The target is a CGCGG family rSAM-modified RiPP protein from Natrinema, possibly just one domain of it.

Target sequence: MSHDAASGEPATRSEHDASWSANLEGPEHAMDRDLIVEQSKDAVAETVAGYHVNLVTHGEHGHPETYLWDELEAAFDGIRLEYVDRCGCGGHVTRVHVGEE

Starting minibinder sequence: SELRLRREKMIKRALIKLLRNFAKKSKDKPEMRKRLEELRNYVKSQESLSEKELLKVIKRIEKVVEDDPKLAERARRFRKSFFPN

Computed backbone of the complex, before any changes:
Amino acid sequence: MSHDAASGEPATRSEHDASWSANLEGPEHAMDRDLIVEQSKDAVAETVAGYHVNLVTHGEHGHPETYLWDELEAAFDGIRLEYVDRCGCGGHVTRVHVGEE
Amino acid sequence: SELRLRREKMIKRALIKLLRNFAKKSKDKPEMRKRLEELRNYVKSQESLSEKELLKVIKRIEKVVEDDPKLAERARRFRKSFFPN
Repeated sequence: MSHDAASGEPATRSEHDASWSANLEGPEHAMDRDLIVEQSKDAVAETVAGYHVNLVTHGEHGHPETYLWDELEAAFDGIRLEYVDRCGCGGHVTRVHVGEE
Repeated sequence: SELRLRREKMIKRALIKLLRNFAKKSKDKPEMRKRLEELRNYVKSQESLSEKELLKVIKRIEKVVEDDPKLAERARRFRKSFFPN
């Protein structure tokens, strides 16, 4: 889609002031665990305090606790992580609560 | 590039969260809290900050909190998370 850069994706995304889900189980994520980590950090950074984001990570990399959770805790103070469940697509769901107080 | 700009926006947003939390944890240290709030306001007022500028702010935070061992360690972990070299 050659026009998507001009019409679709802004250079910066608005912060999420409601709880939401980030899809990190595309083909590009299957091939690149570091991409999952980077985009997870981006998703948490976009989440307004008091809300959460569900990080749906590609099942190829196994349980996200093994490679993702320490990275998120290093990057962000005041978050709470929980494993929600394995989605029907085979991915893993981590819920990241961005703290109010 | 577009990837660099997205990364810079991510780090800026993460930095604003860090400064908010540090200011909250510094209620018993009014001078430190004031300096942290000033830095947070500065970062929020910038339309964009380059990676070099973001790193300078992070190092300034480390200096502001250097007398609080827990906050100093947290600031170093933050810096290593986004600037691992």

All structures and binding outcomes here are computational predictions, and none has been measured in an experiment.

## Trial 1: R13E

R13E is predicted to bind far more weakly than the starting design, which serves as the parent sequence until a variant outranks it. The binder's Arg13, on helix 1, forms a salt bridge with target Glu46, packs against Glu15 and Ala45, and hydrogen-bonds to the backbone of the target's own Arg13. With glutamate there, no reliable binding arrangement emerges. A negative charge beside two target carboxylates probably turns attraction into repulsion.

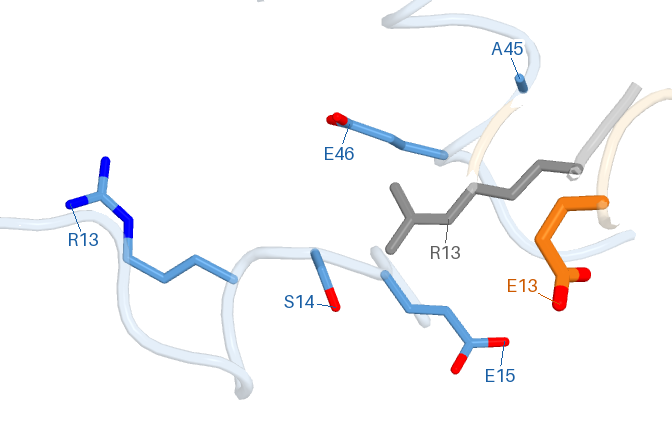
R13E near target Glu15, Ala45 and Glu46, with the old side chain gray, the new one orange and target residues blue. Each close-up shows one of several predicted models, with close polar atoms joined by dashes; only those that persist from model to model count as bonds in the text.

## Trial 2: R74K + R77F

With R74K + R77F, predicted binding is much weaker. Both positions lie on binder helix 4. Arg74 forms a salt bridge with target Asp77 and hydrogen-bonds to the backbone of Ala74, Ala75 and Phe76, while binder Arg77 only grazes target Glu73 and Ala74. The variant cannot be placed with confidence. Lysine keeps the charge but lacks arginine's broad, hydrogen-bonding guanidinium group, which may matter here, although the phenylalanine could also be responsible.

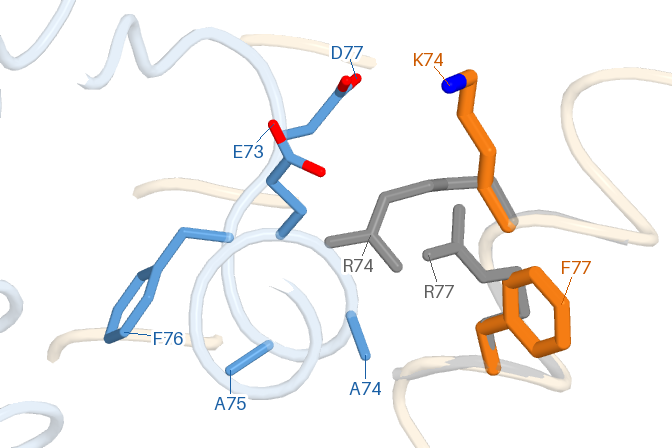
R74K + R77F laid onto the parent's pose, beside target Glu73 through Asp77.

## Trial 3: R7F + R13N

R7F + R13N ranks far lower than the parent sequence, and its placement on the target is uncertain. The pair removes two positive charges from binder helix 1: Arg7 pairs with target Glu38, and Arg13 with Glu46. Neither phenylalanine nor asparagine can form a salt bridge, so poorer charge matching is a plausible cause, though their separate effects are unknown.

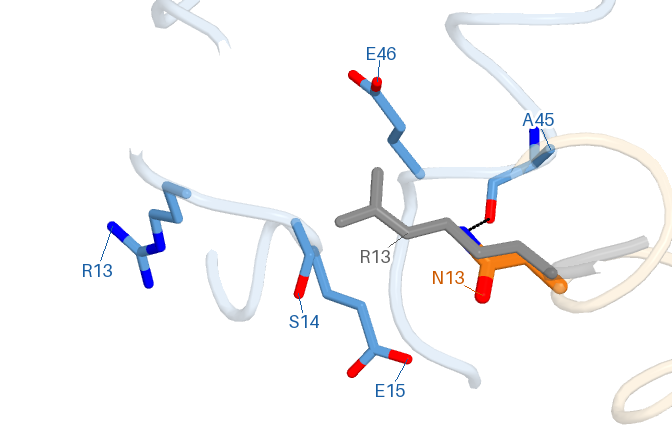
R13N beside target Glu15, Ala45 and Glu46.

## Trial 4: K9R + R35E

K9R + R35E is expected to enhance affinity, and the variant becomes the parent sequence. Binder Lys9, on helix 1, only brushes target Thr12, and the arginine replacing it has no lasting contact. Position 35, on helix 2, has none before or after. Elsewhere, binder Arg6 gains a salt bridge with target Glu46. The benefit may therefore be indirect, and the contacts do not reveal which mutation provides it.

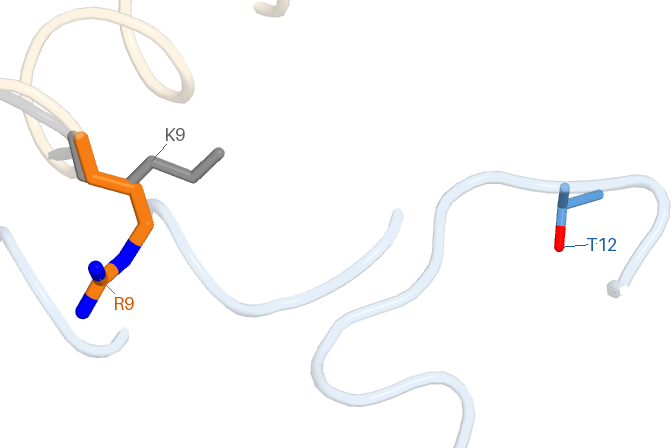
K9R near target Thr12.

## Trial 5: K17R

K17R is predicted to bind far more tightly and is carried into the parent sequence. On binder helix 1, Lys17 hydrogen-bonds to the backbone of target Ala45 and Thr47 and packs against Ala45 and Phe76. Arg17 instead hydrogen-bonds to the backbone of Asp77 and Gly99 and rests against Glu101. The charge is unchanged, so arginine's reach and ability to bridge separate loops are likely explanations.

The whole binder also shifts. Its Arg9 takes over from Arg6 in pairing with target Glu46, its Met10 gains packing against Ala45, and its Arg13 trades packing on Ala45 for a hydrogen bond to that residue's backbone. Binder Lys24 loses a hydrogen bond to the backbone of target Glu100. The gain may reflect this wider rearrangement too.

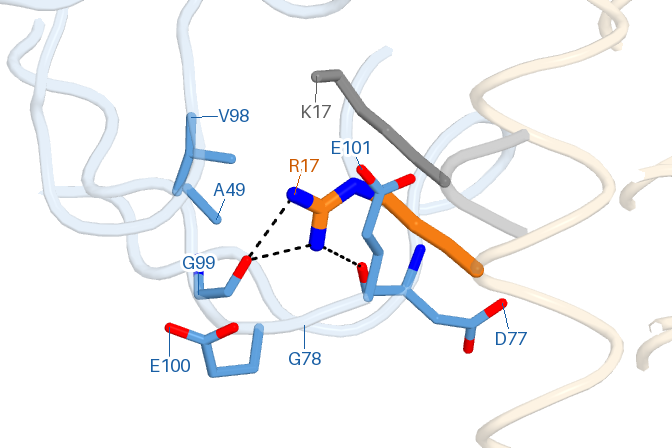
K17R among target Ala49, Asp77, Gly78 and Val98 through Glu101.

## Trial 6: N21K

Predicted binding is weaker with N21K, so the parent sequence keeps asparagine. Binder Asn21, on helix 1, both packs against and hydrogen-bonds to target Asp77. Lysine retains the packing but loses the hydrogen bond, forming a salt bridge with Glu101 instead. Even on an acidic surface, a new charge pair may be worth less than a short, well-placed hydrogen bond.

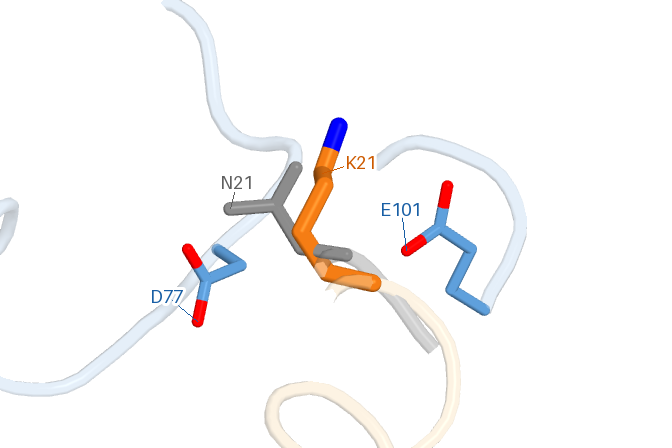
N21K with target Asp77 and Glu101.

## Trial 7: R74I

R74I is expected to reduce affinity sharply, leaving no dependable model of the complex. In the current parent sequence, binder Arg74 hydrogen-bonds to the backbone of target Glu73 and Ala74, packs on Ala74 and forms a salt bridge with Asp77. Isoleucine's short, nonpolar side chain can supply none of the polar interactions. This single mutation supports the view that Arg74 anchors helix 4.

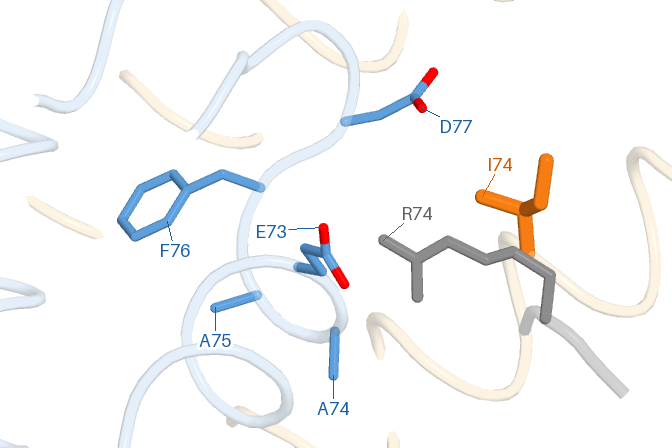
R74I beside target Glu73 through Asp77.

## Trial 8: F82Y

The F82Y variant ranks far lower and has no well-defined position on the target. Binder Phe82, on helix 4, packs against target Ala75. Tyrosine adds only a hydroxyl, which could crowd this nonpolar contact or become buried without a hydrogen-bonding partner. The contacts alone do not explain so large an effect.

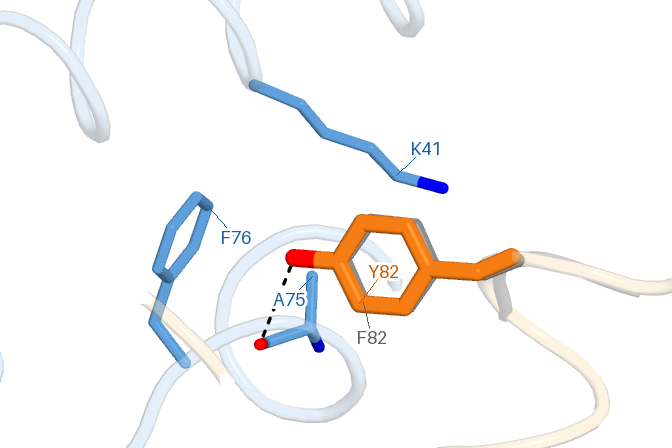
F82Y near target Lys41, Ala75 and Phe76.

## Trial 9: R13V + R40K

R13V + R40K is predicted to bind more weakly. Binder Arg13 now forms salt bridges with target Glu15 and Glu46 and hydrogen-bonds to the backbone of Ala45, whereas valine merely packs on Ala45. On binder helix 2, Arg40 hydrogen-bonds to the backbone of target Glu101, but lysine makes no persistent contact. Binder Arg17 also leaves the backbone of target Asp77 and Gly99 for that of Thr47. A bound arrangement survives without Arg13, but any of these polar losses could contribute to the decline.

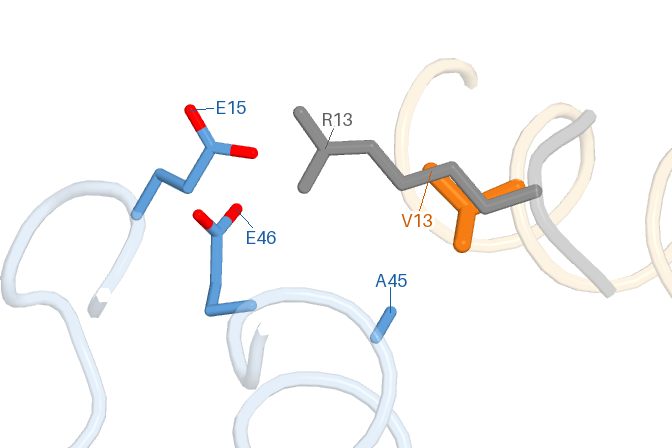
R13V with target Glu15, Ala45 and Glu46.

## Trial 10: M10L

For M10L, predicted binding is far weaker, and the binder is no longer placed reliably. Its Met10, on helix 1, lies against target Lys41, Asp42 and Ala45. Leucine is also hydrophobic, but it is shorter and branched. Methionine's flexible chain may follow this helical surface in a way that leucine cannot.

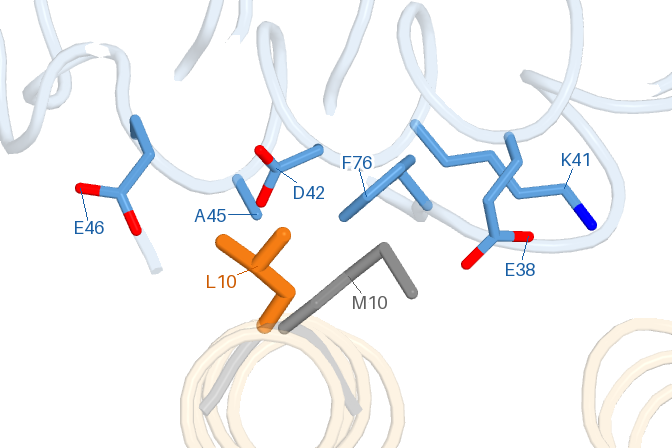
M10L laid onto the parent's pose, near target Lys41, Asp42, Ala45 and Phe76.

## Trial 11: R77G

R77G ranks much lower, with no convincing bound arrangement. In the parent sequence, binder Arg77 simply packs against target Ala74. Glycine removes that contact along with a positive charge near target Asp70 and Glu73. It also tends to destabilize helices, so some of the cost may come from loosening binder helix 4.

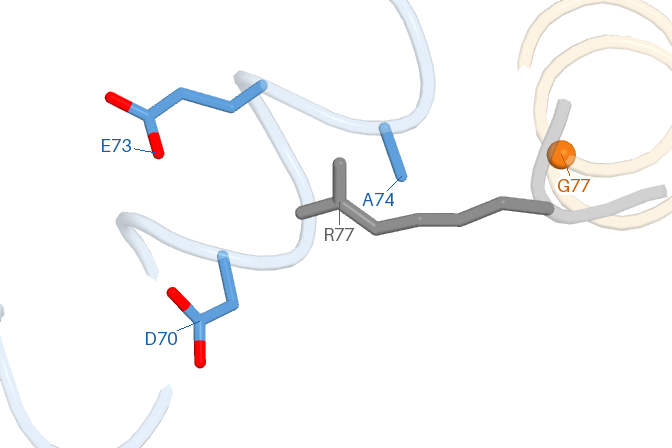
R77G near target Asp70, Glu73 and Ala74.

## Trial 12: I16N + R17Q

I16N + R17Q is expected to reduce affinity greatly. On binder helix 1, Ile16 hardly meets target Glu101, and asparagine has no stable contact. Gln17 only skims target Phe76, Asp77 and Val98, losing Arg17's hydrogen bonds to the backbone of Asp77 and Gly99. Glutamine is polar but may be too short to span those loops. Replacing the hydrophobic Ile16 could also disturb the binder itself.

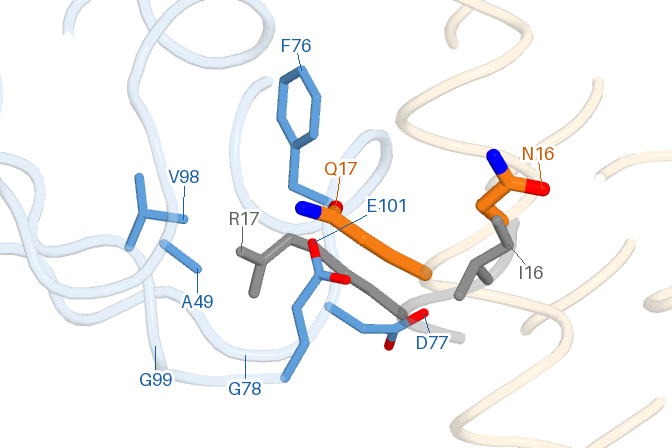
I16N + R17Q near target Phe76, Asp77, Val98, Gly99 and Glu101.

## Trial 13: R74Q + R77Q

The binder carrying R74Q + R77Q is predicted to bind much more weakly, and its position becomes uncertain. Both arginines pack on target Ala74, and Arg74 adds backbone hydrogen bonds and the salt bridge to Asp77. Glutamine suits a helix and can donate hydrogen bonds, but it is shorter and neutral. The result fits a need for reach and charge on helix 4, without separating the two positions.

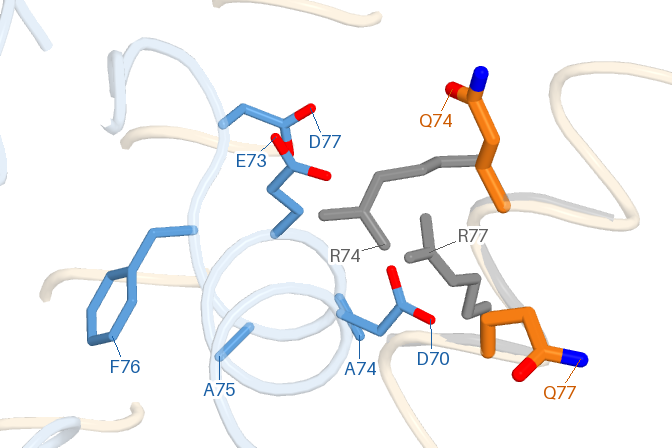
R74Q + R77Q laid onto the parent's pose, beside target Asp70 and Glu73 through Asp77.

## Trial 14: N21H

N21H ranks lower than the parent sequence. Binder His21 still packs against target Asp77 but lacks the hydrogen bond that Asn21 makes. Binder Arg17 gains a hydrogen bond to the backbone of target Gly78, which apparently does not compensate. Lysine and histidine both lose the same interaction, suggesting that asparagine's small amide has the geometry Asp77 needs.

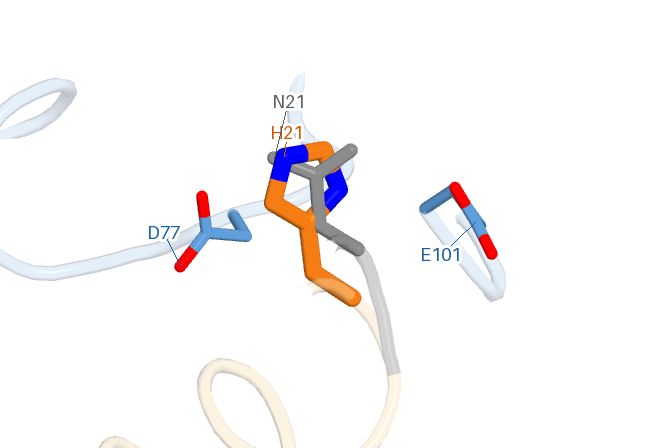
N21H with target Asp77 and Glu101.

## Trial 15: R17L

With R17L, predicted binding is much weaker. Binder Leu17 makes only glancing contact with target Phe76 and Asp77, and its side chain cannot hydrogen-bond to the backbone of Asp77 or Gly99. Nearby, binder Arg20 gains a salt bridge with target Glu100 but loses its packing and backbone hydrogen bond at Glu101. Together with the lysine and glutamine variants, this suggests that position 17 benefits specifically from a guanidinium group.

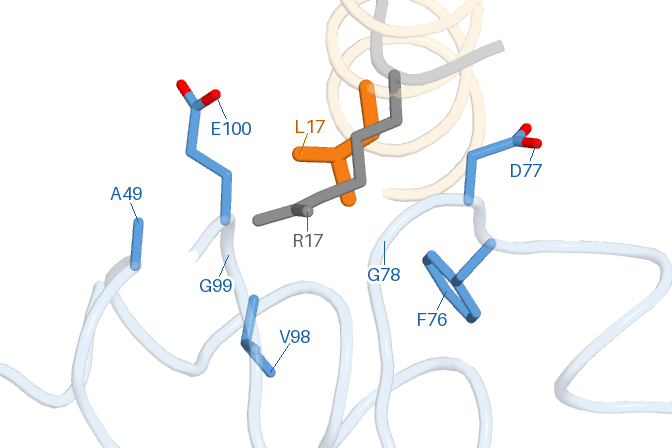
R17L near target Phe76, Asp77, Gly99 and Glu100.

## Trial 16: R13H + S81W

R13H + S81W is expected to reduce affinity steeply and yields no trustworthy complex. Histidine, shorter and mostly neutral, is unlikely to reproduce binder Arg13's salt bridges with target Glu15 and Glu46. On binder helix 4, Ser81 sits against target Ala74 and Ala75 and hydrogen-bonds through its backbone to Lys41. Tryptophan may be too bulky for that close approach, but either mutation could account for the loss.

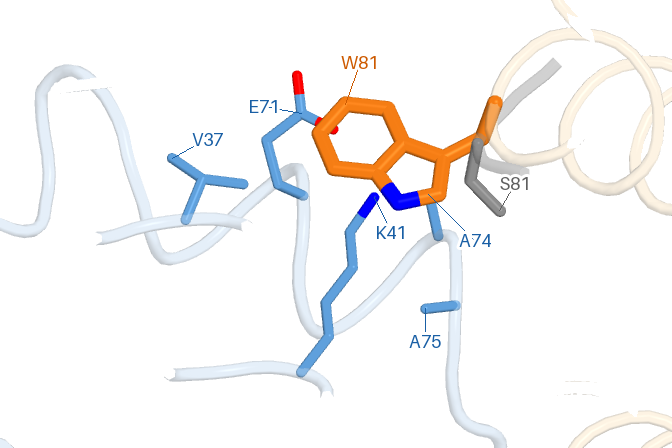
S81W laid onto the parent's pose, near target Val37, Lys41, Glu71, Ala74 and Ala75.

## Trial 17: A14Q

A14Q is predicted to bind far more weakly, with no clear placement on the target. Binder Ala14, on helix 1, packs its methyl group against target Phe76. A longer, polar glutamine probably crowds this spot and holds the helix away from the surface.

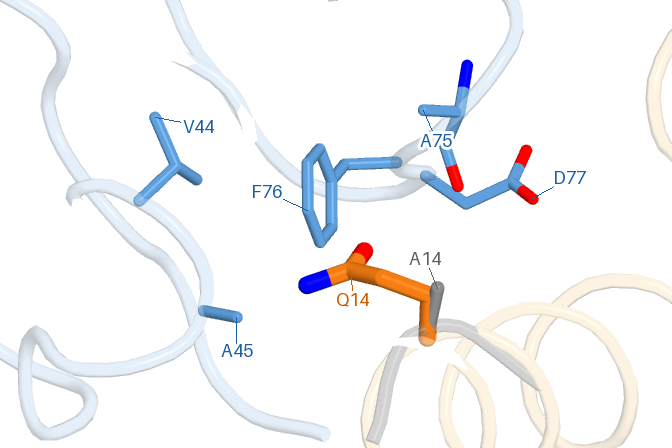
A14Q laid onto the parent's pose, near target Val44, Ala45, Ala75, Phe76 and Asp77.

## What the target favors

The best design carries K9R + K17R + R35E. It ranks far higher than the starting design, and its interface is predicted with confidence.

Final sequence: SELRLRRERMIKRALIRLLRNFAKKSKDKPEMRKELEELRNYVKSQESLSEKELLKVIKRIEKVVEDDPKLAERARRFRKSFFPN

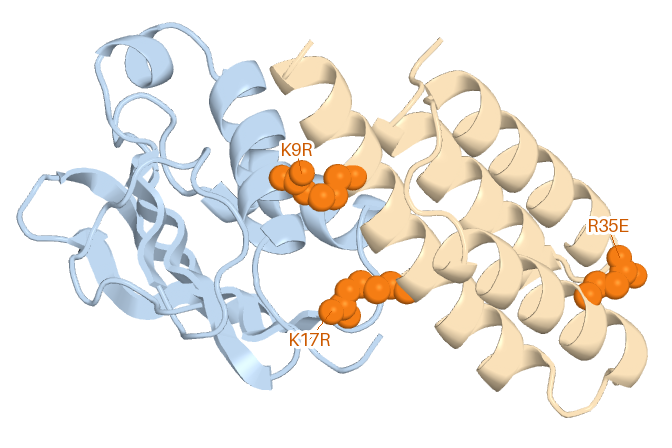
The final complex, with the target pale blue, the binder pale orange and the side chains that differ from the start as orange spheres.

The predictions favor arginines that meet the target's acidic side chains and exposed backbone. Binder Arg17 bridges the backbone of target Asp77 and Gly99, Arg13 pairs with Glu15 and Glu46, and Arg74 holds Asp77 and the nearby backbone. Binder Arg6, Arg7 and Arg9 add salt bridges to target Asp42, Glu38 and Glu46, respectively, while Arg20 and Arg40 engage the target's C-terminus. These supporting residues have not been varied on their own.

Among the charges, the predictions favor a close fit: flexible binder Met10 along the target helix, small Ala14 against target Phe76, Phe82 on target Ala75, and Asn21 hydrogen-bonded to target Asp77. Binder Arg77, and probably a small residue at 81, suit the surface around target Ala74.

The changes to avoid are negative charge at binder position 13, shorter or neutral replacements for the key arginines, glycine at 77, and larger side chains at 14 or 21. Even conservative mutations such as M10L and F82Y are strongly disfavored, so this target appears to want a particular shape as well as complementary charge.